# Side-chain swaps in a minibinder for a Flavobacterium DUF1540 domain-containing protein

Target sequence: MKKCPNNDSKNSNEVIGYYNKDGILIYLDSSSKSNLSRNNARLSATCETKECTNWTGKECSIPSKILNNIKNTIIYNSENCIIRDKCRWYYQEGIKICKVCPVIK

Starting binder sequence: DPGEYKRMFKYLDKIVDRKYRGSPDYPLLKRVVKEFKGLFEEYLRQGYTAVEIVNILLEEVEKIADKIPPSFVRILSTNLKKLAVANL

Structure prediction before any mutation:
Amino acid sequence: MKKCPNNDSKNSNEVIGYYNKDGILIYLDSSSKSNLSRNNARLSATCETKECTNWTGKECSIPSKILNNIKNTIIYNSENCIIRDKCRWYYQEGIKICKVCPVIK
Amino acid sequence: DPGEYKRMFKYLDKIVDRKYRGSPDYPLLKRVVKEFKGLFEEYLRQGYTAVEIVNILLEEVEKIADKIPPSFVRILSTNLKKLAVANL
């Protein structure tokens, strides 16, 4: 099952990282324990596919919509994201969506 | 919402004061924030949408990226993109 990098569902949320005072996402180390604070967290949960309002019938509409409308400049050095290998957005668009992912809420 | 971009530029100005006050780049960064706000307002008067203006300003960031701290390139680009996402 793929993971959504922007999903705060109540059940099995993973923390990708925390936003600092400048609004920059600071990614968790892959060895971090899941001692979760909800404050300023970027949360992930299972991609719901057809149950999600953003599902087109065959893919998530979000990553392509963003990339088609916003100039994709380098904002982030491709930090380690703990869900990358199972990420819906990464699966669809590769690393280029990760460069803007933290601003998509 | 006309307050939205104003809050963003005010936030950027506060970041410059907080993080860069002791840096030799401080006067330049204060000027960059002021000039980008002015450009935003000028393009609004010309009828451009917020998303269009952000894309123009992101090109301007690329032109000056080698003259300002990389940490501020990231902060400025992040906040501009956030504004565009909010207006899609």

Every structure and every effect on binding described here comes from a computer's assessment of the interface, and none has been measured.

## Arg74 to Tyr

The starting design is the first reference, the best design so far against which a mutant is judged. Its Arg74, in helix 4, rests against target Ile24 and Ile75 and hydrogen-bonds to the latter's backbone. What does a swap to Tyr do?

Prediction: Binding is expected to weaken sharply, and the mutant has no reliable placement on the target. Tyrosine's rigid ring probably cannot reproduce arginine's flexible reach to the backbone.

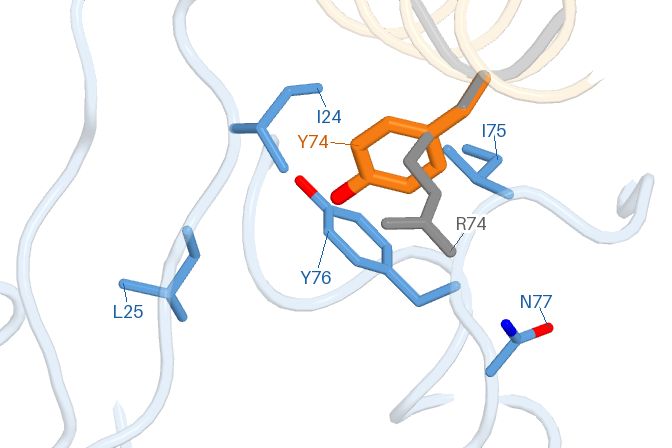
Binder Arg74 to Tyr, overlaid on the reference pose, with the old side chain gray, the new one orange and target residues, including Ile24, Ile75 and Tyr76, blue. Dashes in these pictures mark polar contacts in a single prediction; the description keeps to bonds found in a majority of the models.

## Lys82 to Met

Binder Lys82, in helix 4, only grazes target Val103. How does Met, similar in length but uncharged, fare here?

Prediction: The predicted effect is strongly negative, and the bound arrangement becomes uncertain. So faint a contact does not explain the loss, though lysine's charged tip may matter.

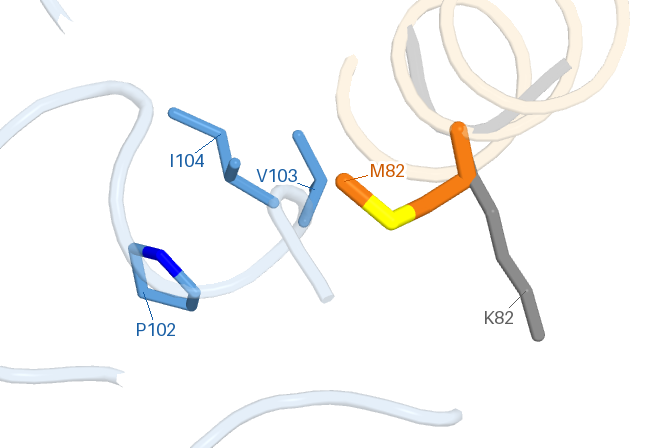
Binder Lys82 to Met, overlaid on the reference pose beside target Pro102, Val103 and Ile104.

## Glu59 to Ile

In binder helix 3, Glu59 lies against target Lys71. What happens when it becomes Ile?

Prediction: This swap is predicted to impair binding severely, and no dependable complex emerges. A branched hydrocarbon is probably a poorer neighbor for the positive lysine than an acidic side chain is.

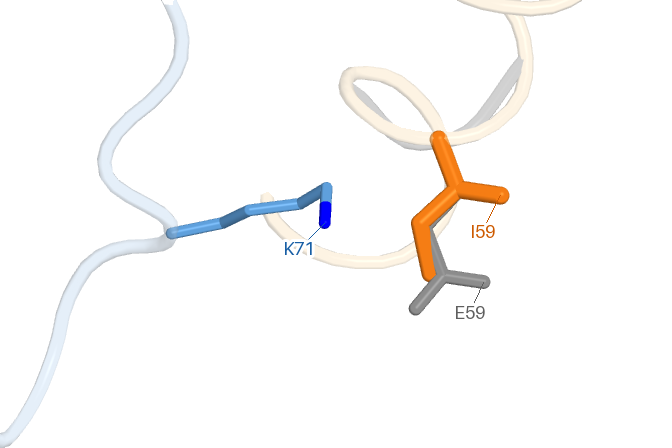
Binder Glu59 to Ile, superimposed on the reference pose next to target Lys71.

## Glu59 to Trp

The same binder glutamate, alongside target Lys71, now becomes Trp. What does a broad aromatic ring do here?

Prediction: The result is a large predicted loss, with the binder's position left unresolved. Aromatic rings can pair with lysine, but Trp and Ile both remove the negative charge, which may be what this site needs.

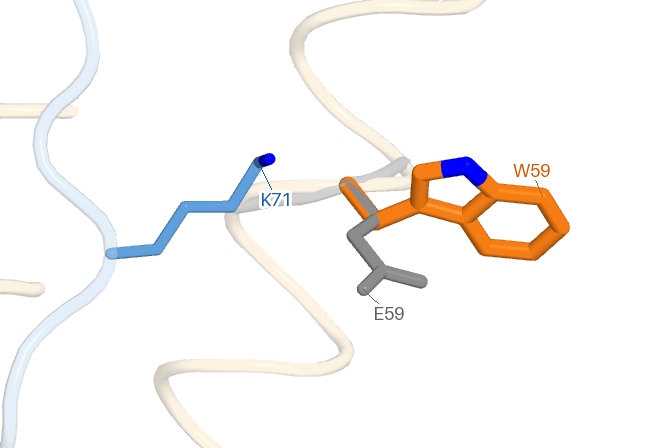
Binder Glu59 to Trp, overlaid on the reference pose with target Lys71.

## Lys82 to Trp

Binder Lys82 sits at the edge of contact with target Val103. What follows if Trp fills this helix 4 position?

Prediction: Trp is predicted to be very harmful, and the mutant cannot be placed with confidence. As with Met, the contacts offer little explanation, but both results suggest that a hydrophobic side chain cannot stand in for this lysine.

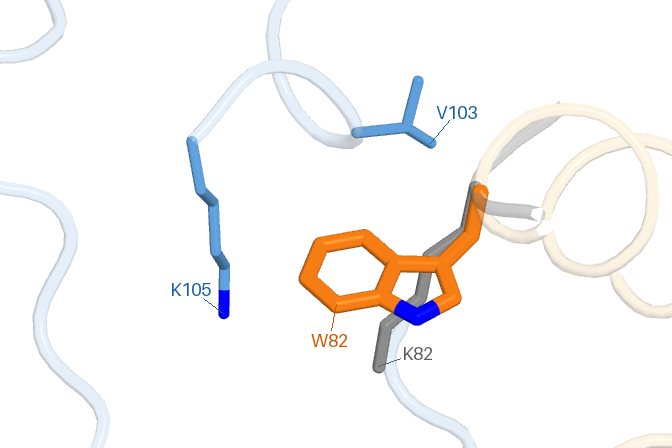
Binder Lys82 to Trp, laid over the reference pose near target Val103 and Lys105.

## Leu88 to Gln

Leu88, in the loop that ends the binder, leans on target Asn69 and Ile70. How does polar Gln compare?

Prediction: Gln is predicted to weaken binding greatly, leaving no trustworthy bound structure. Leucine probably shields target Ile70 from water, a job for which an amide is poorly suited.

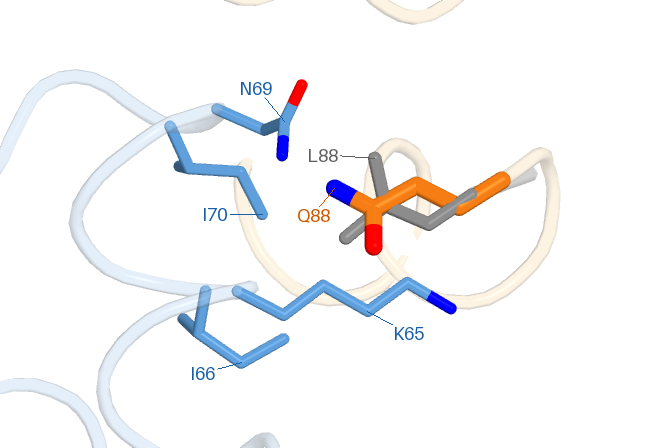
Binder Leu88 to Gln, overlaid on the reference pose by target Lys65, Ile66, Asn69 and Ile70.

## Tyr11 to Lys

From binder helix 1, Tyr11 touches target Asp22 and hydrogen-bonds to the backbone of target Lys21, Asp22 and Gly23. What does Lys change?

Prediction: The swap is predicted to be harmless but brings no gain, so the reference keeps Tyr11. Lysine only brushes those target residues, which suggests that the tyrosine's hydrogen bonds are dispensable, or that attraction to target Asp22 offsets their loss.

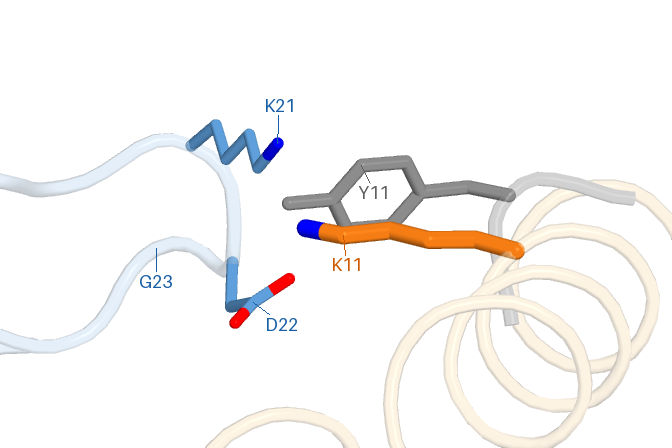
Binder Tyr11 to Lys beside target Lys21, Asp22 and Gly23.

## Glu59 to Arg

Binder Glu59 carries a negative charge where helix 3 meets target Lys71. What is the effect of positively charged Arg?

Prediction: A steep loss of binding is predicted, and the two proteins have no well-defined fit. Repulsion from the lysine may contribute, although the missing acid is the feature shared with the Ile and Trp mutants.

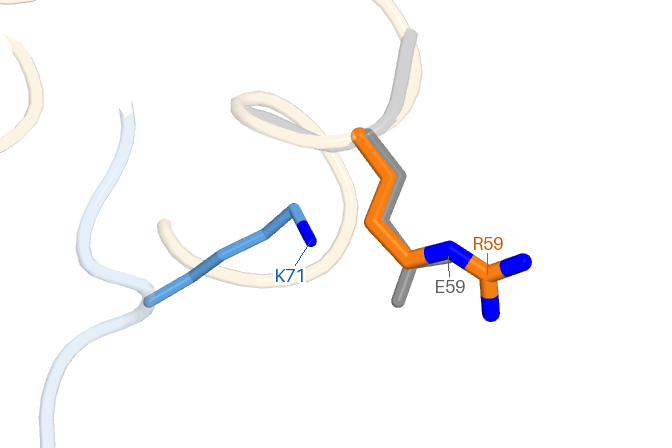
Binder Glu59 to Arg, superimposed on the reference pose near target Lys71.

## Val51 to Tyr

Val51, in binder helix 3, makes only glancing contact with target Asn69. What happens with the longer reach of Tyr?

Prediction: Tyr is predicted to impair binding badly, and where the mutant would sit is unclear. The ring may crowd this part of the target, since a light contact need not mean spare room.

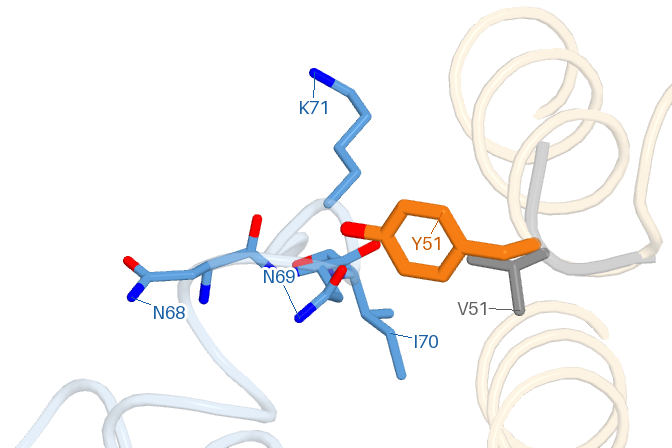
Binder Val51 to Tyr, overlaid on the reference pose with target Asn68, Asn69, Ile70 and Lys71.

## Arg18 to Glu

Binder Arg18, in helix 1, forms a salt bridge with target Asp22 while pressing against the like-charged target Lys21. What does reversing its charge with Glu do?

Prediction: The predicted effect is heavily negative, with no credible docking. Glutamate might suit target Lys21, but it gives up the salt bridge and could repel target Asp22, which appears to be the more important partner.

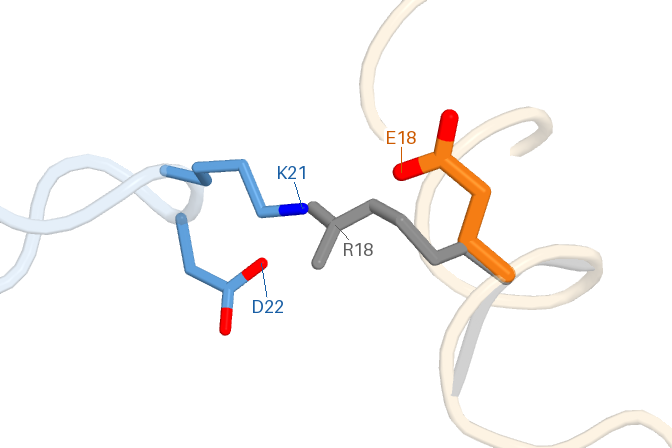
Binder Arg18 to Glu, laid over the reference pose beside target Lys21 and Asp22.

## Lys19 to Asn

Next along binder helix 1, Lys19 lies against target Asp22 and also forms a salt bridge with it. How does the shorter, neutral Asn fare?

Prediction: Asn is predicted to strengthen binding, and this mutant becomes the reference. Binder Asn19 hydrogen-bonds to target Asp22, and binder Asn55 gains contact with target Ile70. With binder Arg18 already supplying a positive charge, a short hydrogen-bond donor may hold the aspartate with less loss of flexibility than lysine incurs.

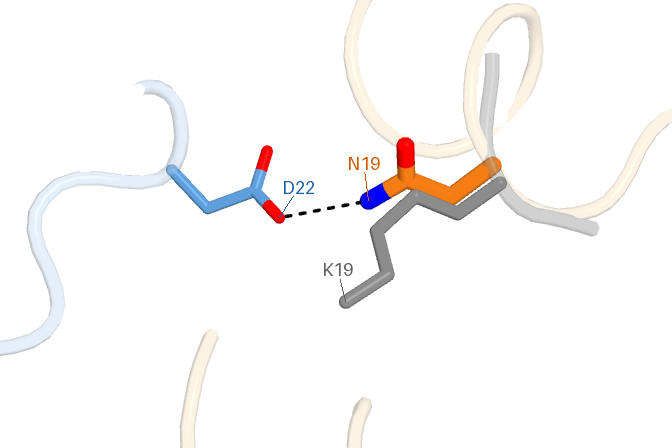
Binder Lys19 to Asn next to target Asp22.

## Lys81 to Glu

In the reference carrying Asn19, binder Lys81 in helix 4 rests on target Val100 and Val103. What comes of swapping it for Glu?

Prediction: Predicted binding is about unchanged, and the swap is not kept. Glu81 still touches target Val103. Binder Leu58 shifts from target Lys71 to Asn72, while binder Glu59 loses its packing and salt bridge with Lys71. A positive charge at position 81 thus seems unnecessary, and direct contact with Lys71 may not fully explain the sensitivity of position 59.

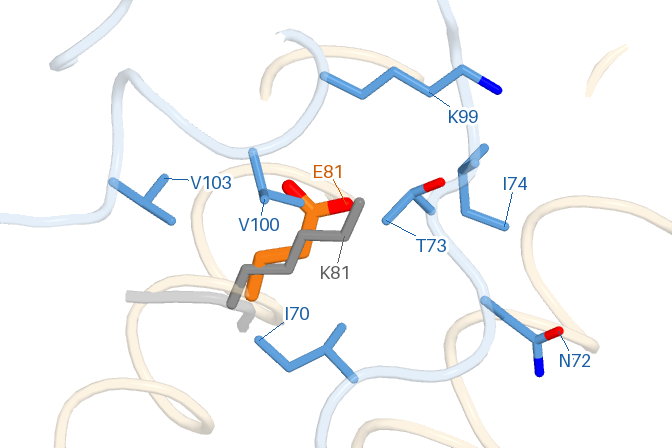
Binder Lys81 to Glu among target residues including Asn72, Lys99, Val100 and Val103.

## Leu58 to Gln

Leu58, in binder helix 3, nestles against target Lys71. What does Gln do in its place?

Prediction: A major loss is predicted, and no bound arrangement can be trusted. Leucine may cover the hydrocarbon stem of the lysine or support the binder's own fold, and a polar amide would do either less well.

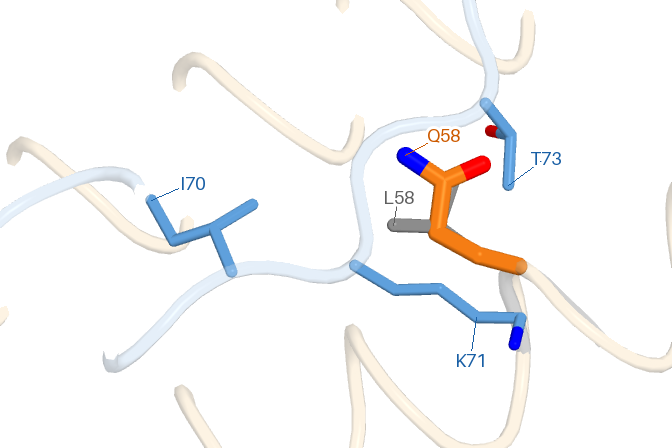
Binder Leu58 to Gln, overlaid on the reference pose near target Ile70, Lys71 and Thr73.

## Asn79 to Tyr

Binder Asn79, in helix 4, scarcely reaches target Asp22. What happens when it becomes Tyr?

Prediction: This swap is predicted to improve binding, and it joins Asn19 in the new reference. Tyr79 lies against target Asp22 and hydrogen-bonds to its backbone, probably because it spans a gap that asparagine cannot. The gain comes even though binder Tyr11 loses its packing against target Asp22, binder Glu59 its salt bridge to target Lys71, and binder Lys81 its contact with target Val103.

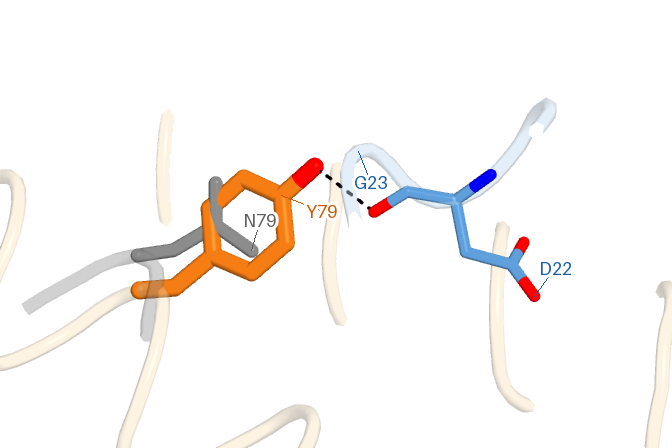
Binder Asn79 to Tyr beside target Asp22 and Gly23.

## Lys82 to Val

With Asn19 and Tyr79 in place, binder Lys82 sits directly against target Val103. How does Val perform here?

Prediction: Val is predicted to weaken binding substantially. It still touches target Val103, so that contact does not explain the result. Like Met and Trp, it removes the charge, and its branched shape may also strain helix 4.

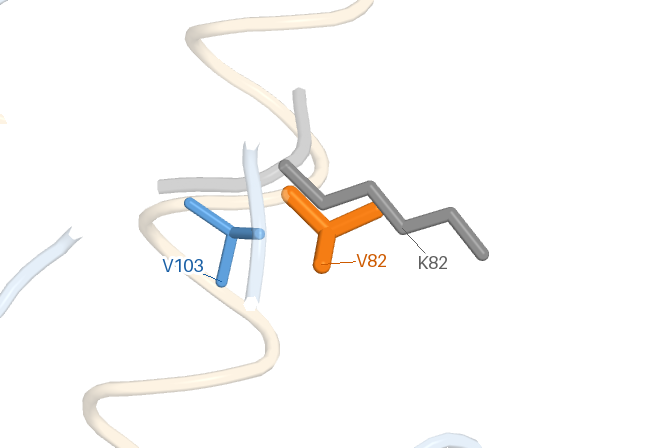
Binder Lys82 to Val with target Val103.

## Lys81 to Gln

Binder Lys81 now touches target Val100 and hydrogen-bonds to target Asn72 and the backbone of target Lys99. What does neutral Gln change?

Prediction: The predicted effect is neutral, so Lys81 stays. Gln81 rests on target Val103 and makes neither hydrogen bond. Together with the Glu mutant, this suggests that a long, helix-compatible polar side chain is enough, whatever its charge.

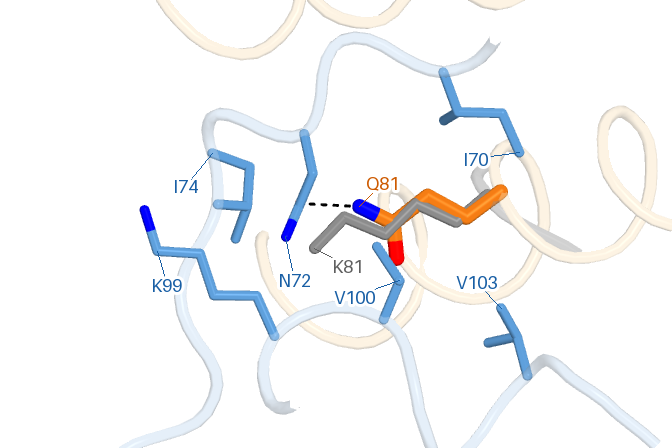
Binder Lys81 to Gln near target Asn72, Lys99, Val100 and Val103.

## Val85 to Ala

Toward the end of binder helix 4, Val85 meets target Ile104. What follows from shortening it to Ala?

Prediction: Ala is predicted to be highly harmful, and the mutant finds no clear seat on the target. Alanine suits helices, so the likelier cause is that its methyl group is too small to maintain the hydrophobic contact.

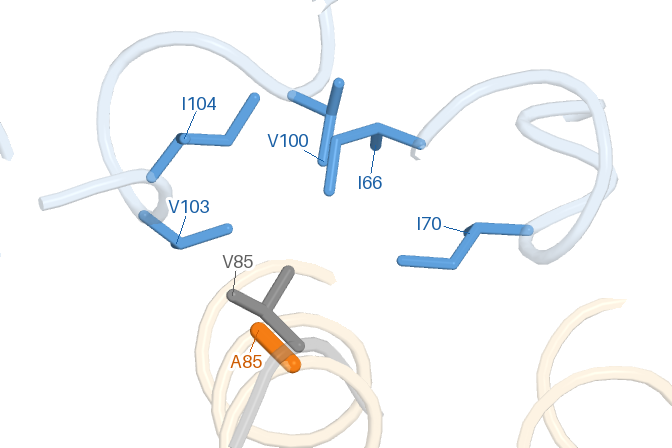
Binder Val85 to Ala, superimposed on the reference pose by target Ile66, Ile70, Val100, Val103 and Ile104.

## Lys81 to Pro

Binder Lys81 links helix 4 to target Asn72, Lys99 and Val100. How does Pro fare at this position?

Prediction: Pro brings a large predicted loss. It only skims target Ile70 and Val103, and binder Val85 loses contact with target Ile104. Since Glu and Gln are tolerated, the likely cause is distortion of the helix by proline, which lacks a backbone hydrogen-bond donor.

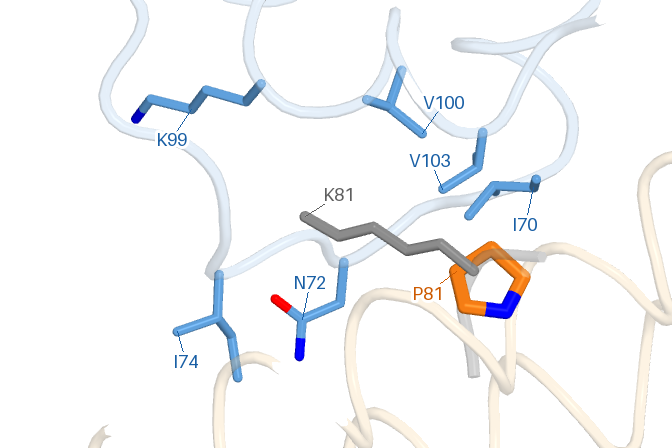
Binder Lys81 to Pro among target residues including Ile70, Asn72, Val100 and Val103.

## The design with Lys19 to Asn and Asn79 to Tyr

The best design overall carries these two swaps and is predicted to bind far more strongly than the starting binder.

Final binder sequence: DPGEYKRMFKYLDKIVDRNYRGSPDYPLLKRVVKEFKGLFEEYLRQGYTAVEIVNILLEEVEKIADKIPPSFVRILSTYLKKLAVANL

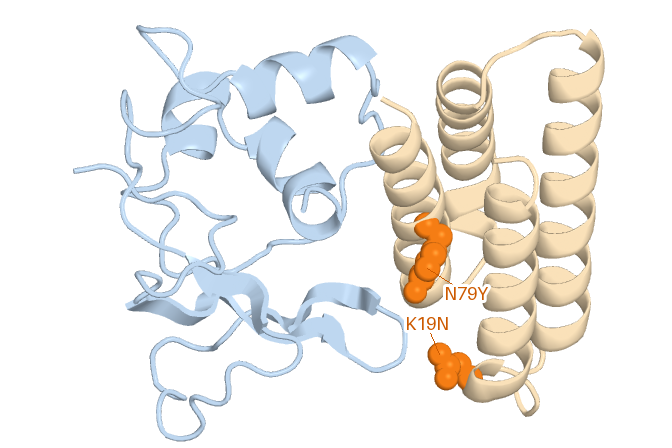
The whole final complex, with the target pale blue, the binder pale orange and the changed binder side chains, Asn19 and Tyr79, as orange spheres.

## What this target wants from a binder

The predictions favor surrounding target Asp22 with complementary partners: a positive charge at binder position 18, a short hydrogen-bond donor at 19, and a tyrosine at 79 that reaches the target backbone. Binder position 11 is more forgiving and accepts Lys.

Along target Asn69 to Lys71, they favor a compact side chain at binder position 51, a hydrophobic one at 58 and an acidic one at 59. Binder Asn55 hydrogen-bonds to the backbone there, though its importance is untested.

On the target's hydrophobic surface, they favor binder Arg74 against Ile24 and Tyr76, binder Val85 against Ile104, and binder Leu88 against Ile66 and the nearby Asn69. Binder Lys82 is preferred for reasons its contacts leave open, whereas position 81 accepts Lys, Glu or Gln.

In the binder, the predictions argue against an acid at 18, an aromatic ring at 51 or 74, hydrophobic swaps at 59 or 82, a positive charge at 59, polar swaps at 58 or 88, a smaller side chain at 85, and proline at 81.